# Reading a nanobody interface with DNA polymerase III gamma/tau

The target is DNA polymerase III subunit gamma/tau from Actinomycetes, possibly a single domain of it: MDNLEAPTPQTSGSDLTLDAIKAEWNQLLDQLESRSRTLWLIFFDARLASFDGEVLKLDFRDADKFSTSHDFAFVRDQSKLAILEEIALSIYKVPIKIEVLEFNK

The starting binder is a 115-residue nanobody: QVQLQESGGGLVQPGGSLRLSCAASGSISRFNYTGWYRQPPGKQREWVATIYRRGFIIYADSVKGRFAISRDNAKNTVYLQMNDLKPEDTAVYYCNAGDIWGESWGQGTQVTVSS

Predicted complex (target, then binder):
Amino acid sequence: MDNLEAPTPQTSGSDLTLDAIKAEWNQLLDQLESRSRTLWLIFFDARLASFDGEVLKLDFRDADKFSTSHDFAFVRDQSKLAILEEIALSIYKVPIKIEVLEFNK
Amino acid sequence: QVQLQESGGGLVQPGGSLRLSCAASGSISRFNYTGWYRQPPGKQREWVATIYRRGFIIYADSVKGRFAISRDNAKNTVYLQMNDLKPEDTAVYYCNAGDIWGESWGQGTQVTVSS
């Protein structure tokens, strides 16, 4: 006879993969656009460079290759990244820290 | 993997019109964006117009009011209607489509605006 055990909370933050994040990324972009077209414009062309289980790194180098992009790098500050993190939590159900890769030319 | 193929390029006189088509081998509705770029002779490829998955459209300033992008999700085709063409619109025109998994590009179609 099995004794009654309290349910153990199951946390899967370390199980989330970059491919799983990519699979729902369009939903994240849709929610971002619903809040603000400007916020969506700032982030929509990100590439997802890496995810280590806690930190998702974004890469915007593709935004510069066509000579037609506005430079949004100076507006991708911590307050706007926090909004992405909020939406990501609602979609992926685990906290994700989001950082932008920095590159010198 | 979705393949893109442009058509509708050619030689046209200044002030004329041309309609480009970009046929996809699969569904275009999954892409976050689809659009058009062009590469003028001796210059870098430059953005022309984009239509996003939820229907928002943006144009480069140089083509606003003269070009119109559209799509038909049922036919998996993106269009670029080009009106009031100028010699500076001469370029190879490329369609593209992308999502977080990657981008697809067509092979390009030549548009030449000359008398």

The site is mostly helical. It offers hydrophobic side chains such as Trp25, Trp40, Leu41, Phe44 and Phe66, alongside charged ones such as Asp19, Asp30, Glu33, Arg47, Asp62 and Lys65. Residues are numbered sequentially along each chain, without an antibody numbering scheme, and every swap is in the binder. Nothing here is measured: all structures and outcomes are predictions.

## 1. I58F

Problem: Binder Ile58, in CDR2, only grazes target Leu41. Imagine a candidate that differs by I58F alone. How would its affinity compare?

Solution: Its predicted affinity is lower, so the starting design remains the current lead. No reliable pose emerges to show why.

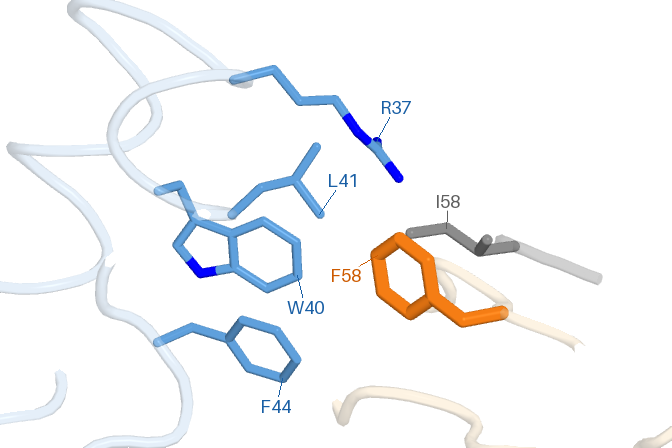
I58F near target Arg37, Trp40, Leu41 and Phe44, with the old side chain gray, the new one orange and target residues blue. Here and below, any dashes link polar atoms that lie close in one sampled model; the discussion ignores those that don't recur across predictions.

## 2. I58F and I100L

Problem: Binder Ile58 grazes target Leu41, while Ile100, in CDR3, rests on target Lys22, Trp25 and Leu48. What do I58F and I100L together do to affinity?

Solution: They raise predicted affinity, and both enter the current lead. Phe58 packs against target Leu41, Phe44 and Phe66. Leu100 keeps its predecessor's partners and adds a backbone hydrogen bond to Lys22. Binder Asn32 and Trp101 gain hydrogen bonds to target Asn26 and Asp19, though binder Glu103 loses its salt bridge with Lys65. Leucine may seat CDR3 so that Phe58 can reach the hydrophobic patch, but I100L is never tested alone.

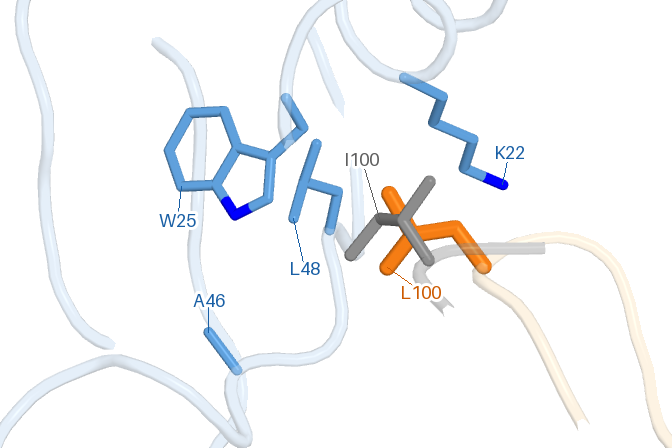
I100L beside target Lys22, Trp25, Ala46 and Leu48.

## 3. Y52H

Problem: Binder Tyr52, in CDR2, lies against target Phe44. Does the Y52H candidate bind more tightly or more loosely than the current lead?

Solution: Much more loosely, by prediction, and it is dropped. Its placement is uncertain, but a smaller, more polar ring plausibly covers this hydrophobic surface poorly.

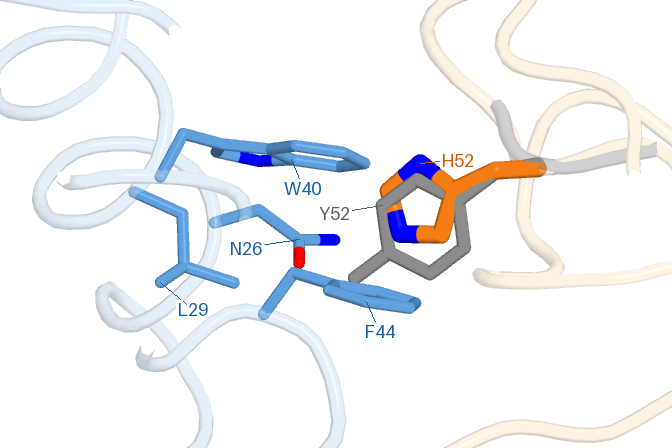
Y52H laid onto the earlier pose, near target Asn26, Leu29, Trp40 and Phe44.

## 4. R54N

Problem: Binder Arg54, in CDR2, forms salt bridges with target Asp30 and Glu33. Should R54N count as a gain of binding?

Solution: Yes, it gains predicted binding and joins the current lead. Asn54 hydrogen-bonds to target Glu33 and packs against Glu33 and Trp40, while binder Phe56 picks up target Leu41. Exposed salt bridges often contribute little, and the short amide may let the loop settle closer.

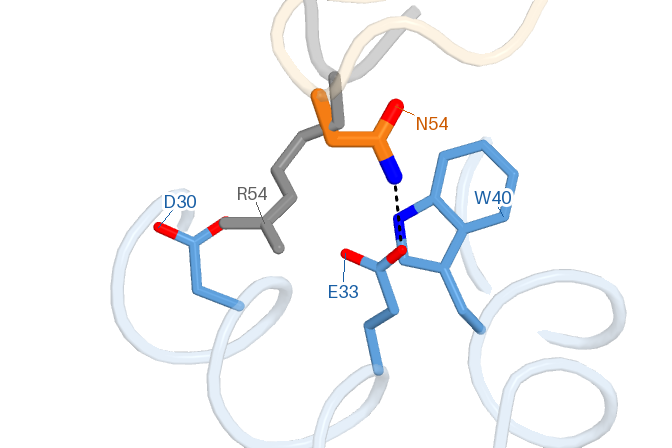
R54N beside target Asp30, Glu33 and Trp40.

## 5. R53H and W101D

Problem: Binder Arg53, in CDR2, touches target Asn26 and pairs with Asp30. Binder Trp101, in CDR3, hydrogen-bonds to target Asp19 and covers Lys22 and Ala23. Does binding rise after R53H and W101D?

Solution: No, predicted binding falls sharply, and neither swap stays. No dependable pose is found. Histidine probably forfeits the salt bridge, while aspartate replaces a broad ring with a negative charge near Asp19. Either could be responsible.

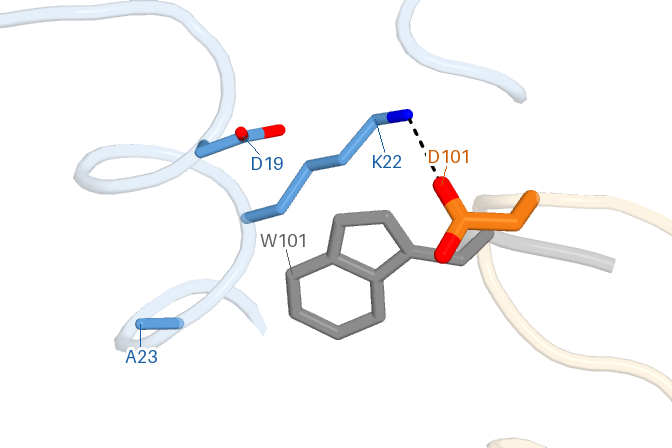
W101D near target Asp19, Lys22 and Ala23.

## 6. Y52F and R53S

Problem: Binder Tyr52 now contacts target Trp40, Phe44 and Phe66, and Arg53 still meets Asn26 and Asp30. Picture a candidate with Y52F and R53S. How would its affinity compare?

Solution: Expected affinity is lower, and the current lead stands. The nanobody docks differently, with Phe52 on target Thr38, Ile42 and Phe72, and Ser53 just brushing Phe74. Removing a hydroxyl and a charge together may leave less to specify the original orientation.

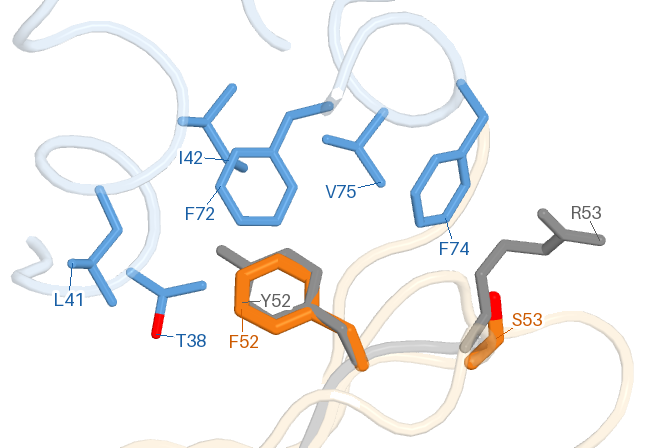
Y52F and R53S, with the old binder laid onto the new pose, near target Thr38, Leu41, Ile42, Phe72, Phe74 and Val75.

## 7. N32T and W101D

Problem: Binder Asn32, in CDR1, hydrogen-bonds to target Asn26, and Trp101 meets target Asp19, Lys22 and Ala23. What do N32T and W101D do to affinity?

Solution: They greatly reduce predicted affinity and are discarded. The complex cannot be modelled with confidence. Aspartate at 101 is a suspect, having now appeared in two large losses, but threonine may also be too short to reach Asn26.

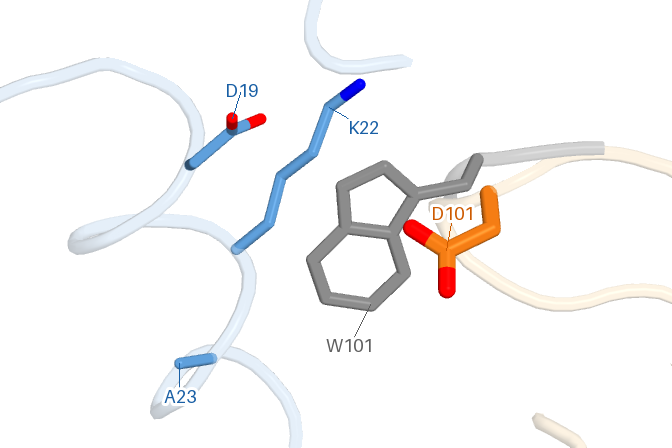
W101D alongside target Asp19, Lys22 and Ala23.

## 8. F58Y

Problem: Binder Phe58 nestles among target Trp40, Leu41, Phe44 and Phe66. Does the F58Y candidate bind more tightly or more loosely?

Solution: It is predicted to bind far more loosely, so Phe58 stays. There is no trustworthy pose, but the only addition is a hydroxyl, which may be crowded or lack a polar partner among these hydrophobic neighbors.

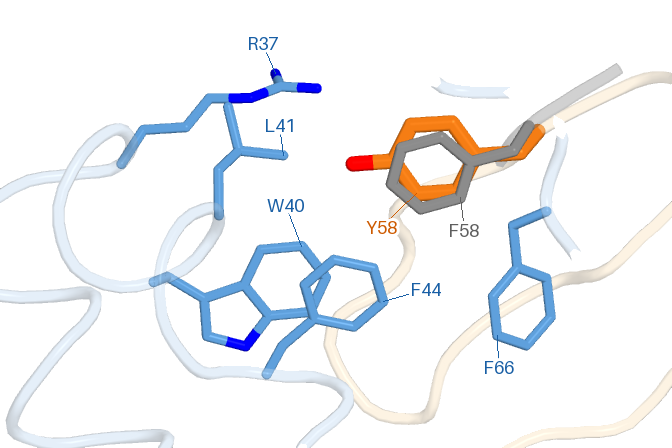
F58Y among target Arg37, Trp40, Leu41, Phe44 and Phe66.

## 9. G98R

Problem: Binder Gly98, in CDR3, makes no lasting contact with the target. Is G98R a gain-of-binding swap?

Solution: Yes, computed binding improves, and this candidate becomes the current lead. Arg98 forms a salt bridge with target Asp62, despite lying near the positive Arg47 and Lys65. Binder Tyr33 gains target Phe66, while Tyr52 leaves it and Phe58 leaves Trp40 and Leu41. The new ion pair apparently outweighs the repulsion and lost packing.

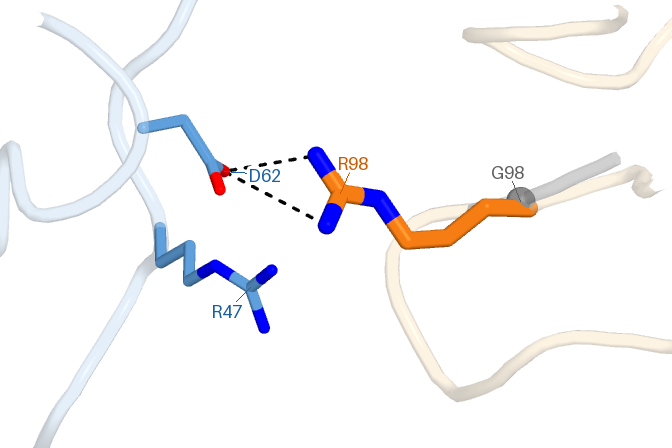
G98R near target Arg47 and Asp62.

## 10. R98Q and W101Y

Problem: Binder Arg98 pairs with target Asp62, and Trp101 contacts target Asp19, Lys22 and Ala23. Does binding rise after R98Q and W101Y?

Solution: No, modelled binding drops steeply, and both swaps are set aside. Gln98 merely skims target Lys65. Tyr101 hydrogen-bonds to the backbone of Asp19 and Ala23 but packs only on Lys22, and binder Tyr33 gains target Phe44. The missing salt bridge and smaller ring could both contribute.

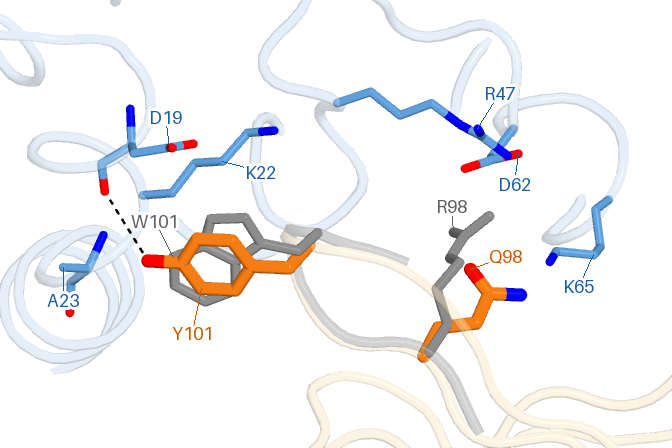
W101Y and R98Q with target Asp19, Lys22, Ala23, Arg47, Asp62 and Lys65.

## 11. W101R

Problem: Binder Trp101 hydrogen-bonds to target Asp19 while lying across Lys22 and Ala23. Suppose a candidate differs only by W101R. How would its affinity compare?

Solution: Predicted affinity is lower, and Trp101 is retained. Arg101 hydrogen-bonds to the backbone of Asp19, but forms no salt bridge and loses the packing. Binder Arg98 also moves away from target Lys65. This single swap suggests that the broad indole surface matters, beyond its ability to donate a hydrogen bond.

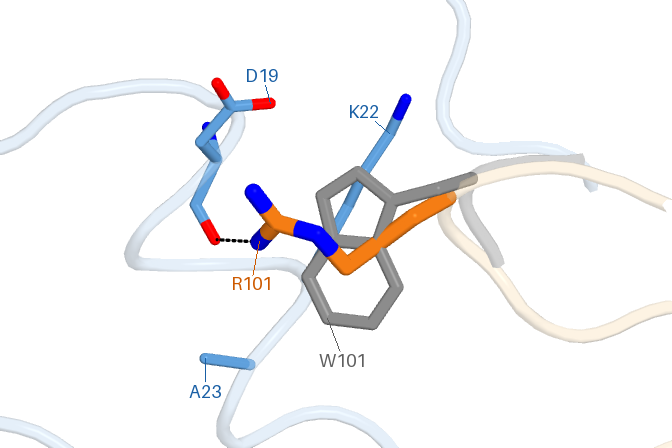
W101R beside target Asp19, Lys22 and Ala23.

## 12. F56L

Problem: Binder Phe56, in CDR2, packs against target Arg37, Trp40 and Leu41. What does F56L do to affinity?

Solution: It reduces expected affinity, leaving the current lead unchanged. Leu56 reaches only Trp40. Although still hydrophobic, it probably lacks the flat face needed to span this stretch of helix.

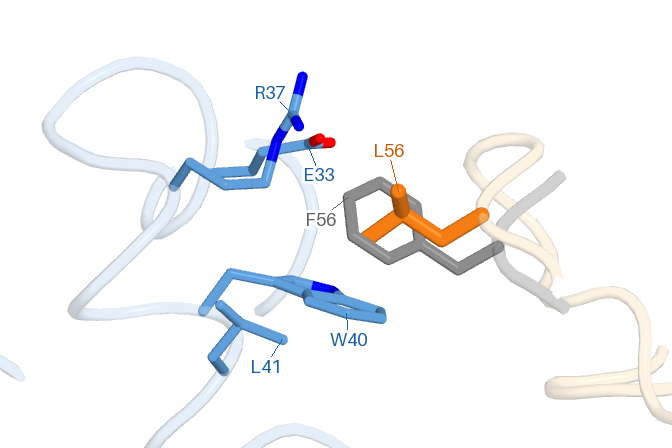
F56L near target Glu33, Arg37, Trp40 and Leu41.

## 13. N32Y and N54Q

Problem: Binder Asn32 hydrogen-bonds to target Asn26, while Asn54 bonds to target Glu33 and touches Trp40. With N32Y and N54Q, is binding tighter or looser?

Solution: Much looser in the prediction, so both asparagines remain. No convincing pose results. Both replacements are larger and might disturb short-range hydrogen bonds, but their effects cannot be separated.

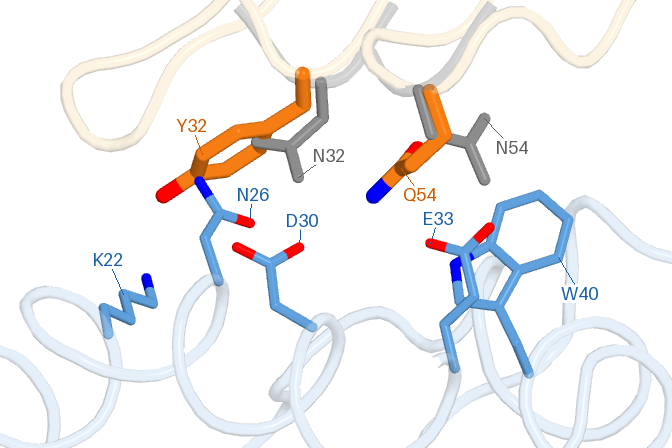
N54Q and N32Y laid onto the earlier pose, near target Lys22, Asn26, Asp30, Glu33 and Trp40.

## 14. R98K and L100I

Problem: Binder Arg98 bridges to target Asp62. Binder Leu100 packs on target Lys22 and Trp25, with a backbone hydrogen bond to Lys22. Do R98K and L100I amount to a gain of binding?

Solution: No, they lose a great deal of predicted binding and are not kept. The binding mode is unresolved. Lysine preserves charge and isoleucine preserves size, so geometry may matter at one or both positions: lysine lacks arginine's forked tip, and isoleucine branches closer to the backbone.

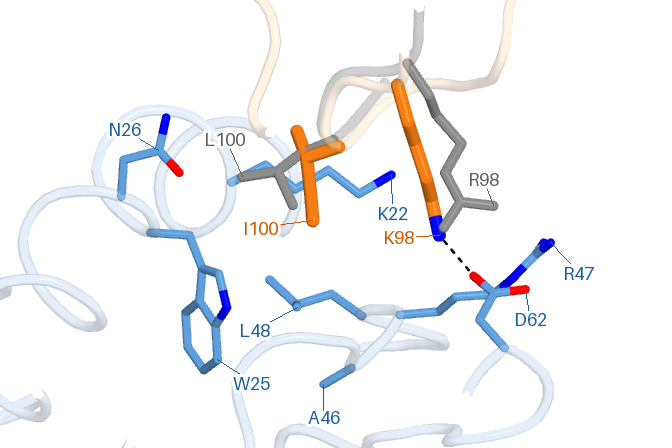
L100I and R98K with target Lys22, Trp25, Asn26, Ala46, Arg47, Leu48 and Asp62.

## 15. F58M and W101E

Problem: Binder Phe58 rests on target Phe44 and Phe66, and Trp101 on the target helix bearing Asp19, Lys22 and Ala23. Does binding rise after F58M and W101E?

Solution: No, computed binding falls heavily, and the current lead holds. Without a credible pose the cause is uncertain, though two aromatic contacts are given up at once and glutamate may repel Asp19.

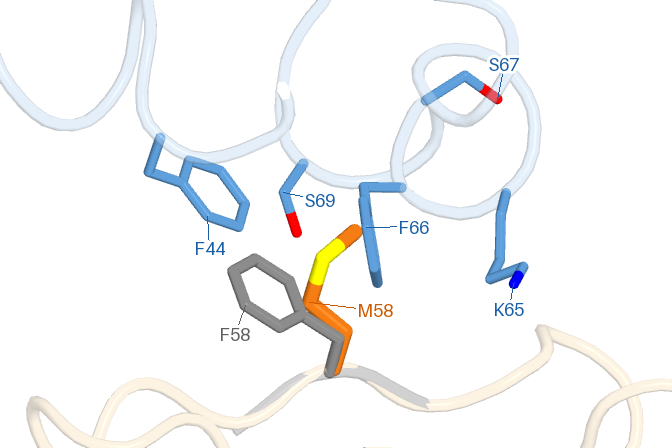
F58M laid onto the earlier pose, near target Phe44, Lys65, Phe66, Ser67 and Ser69.

## 16. Y52F

Problem: Binder Tyr52 packs against target Trp40 and Phe44. Imagine a candidate carrying only Y52F. How would its affinity compare?

Solution: Predicted affinity is lower, so tyrosine stays. Phe52 keeps both partners and adds target Phe66. Binder Arg98 and Leu100 gain packing on target Arg47 and Leu48, respectively, but Arg98 loses its salt bridge with Asp62 and moves away from Lys65. That lost bridge may explain the decline, though the contacts do not reveal how the hydroxyl supports it.

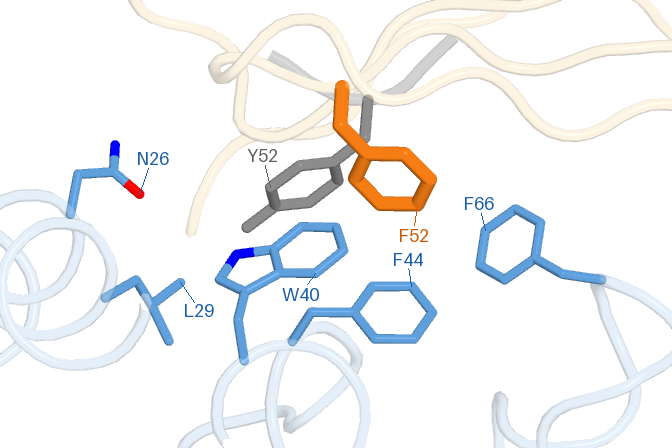
Y52F near target Asn26, Leu29, Trp40, Phe44 and Phe66.

## What the predictions favor

The best design carries R54N, I58F, G98R and I100L: QVQLQESGGGLVQPGGSLRLSCAASGSISRFNYTGWYRQPPGKQREWVATIYRNGFIFYADSVKGRFAISRDNAKNTVYLQMNDLKPEDTAVYYCNARDLWGESWGQGTQVTVSS

It is predicted to bind far better than the starting nanobody, with a confidently modelled interface.

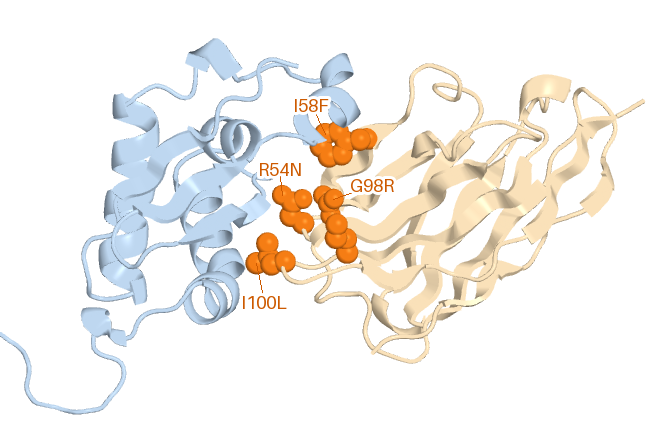
The final complex, with the target pale blue, the binder pale orange and side chains that differ from the start as orange spheres.

The predictions favor aromatic cover for the target's Trp40, Leu41, Phe44 and Phe66. Binder Tyr52, Phe56 and Phe58 supply it, supported at Phe66 by Tyr33, Trp47 and Thr50. The exact ring matters, with a hydroxyl preferred at 52 and disfavored at 58. On the target helix spanning Asp19 to Trp25, they favor binder Leu100, adopted together with Phe58, and the broad, hydrogen-bonding Trp101.

Around this packing, the favored design pairs binder Arg53 with target Asp30 and Arg98 with Asp62, and uses the short amides Asn32 and Asn54 to reach target Asn26 and Glu33. The evidence at 32 and 53 comes only from paired swaps.

The predictions argue against shrinking the aromatic residues, placing charges at 101, or giving up the Asp62 salt bridge. They also caution against assuming that an opposite charge always helps, since binder position 54 fares better as asparagine than as arginine despite its acidic neighbors on the target.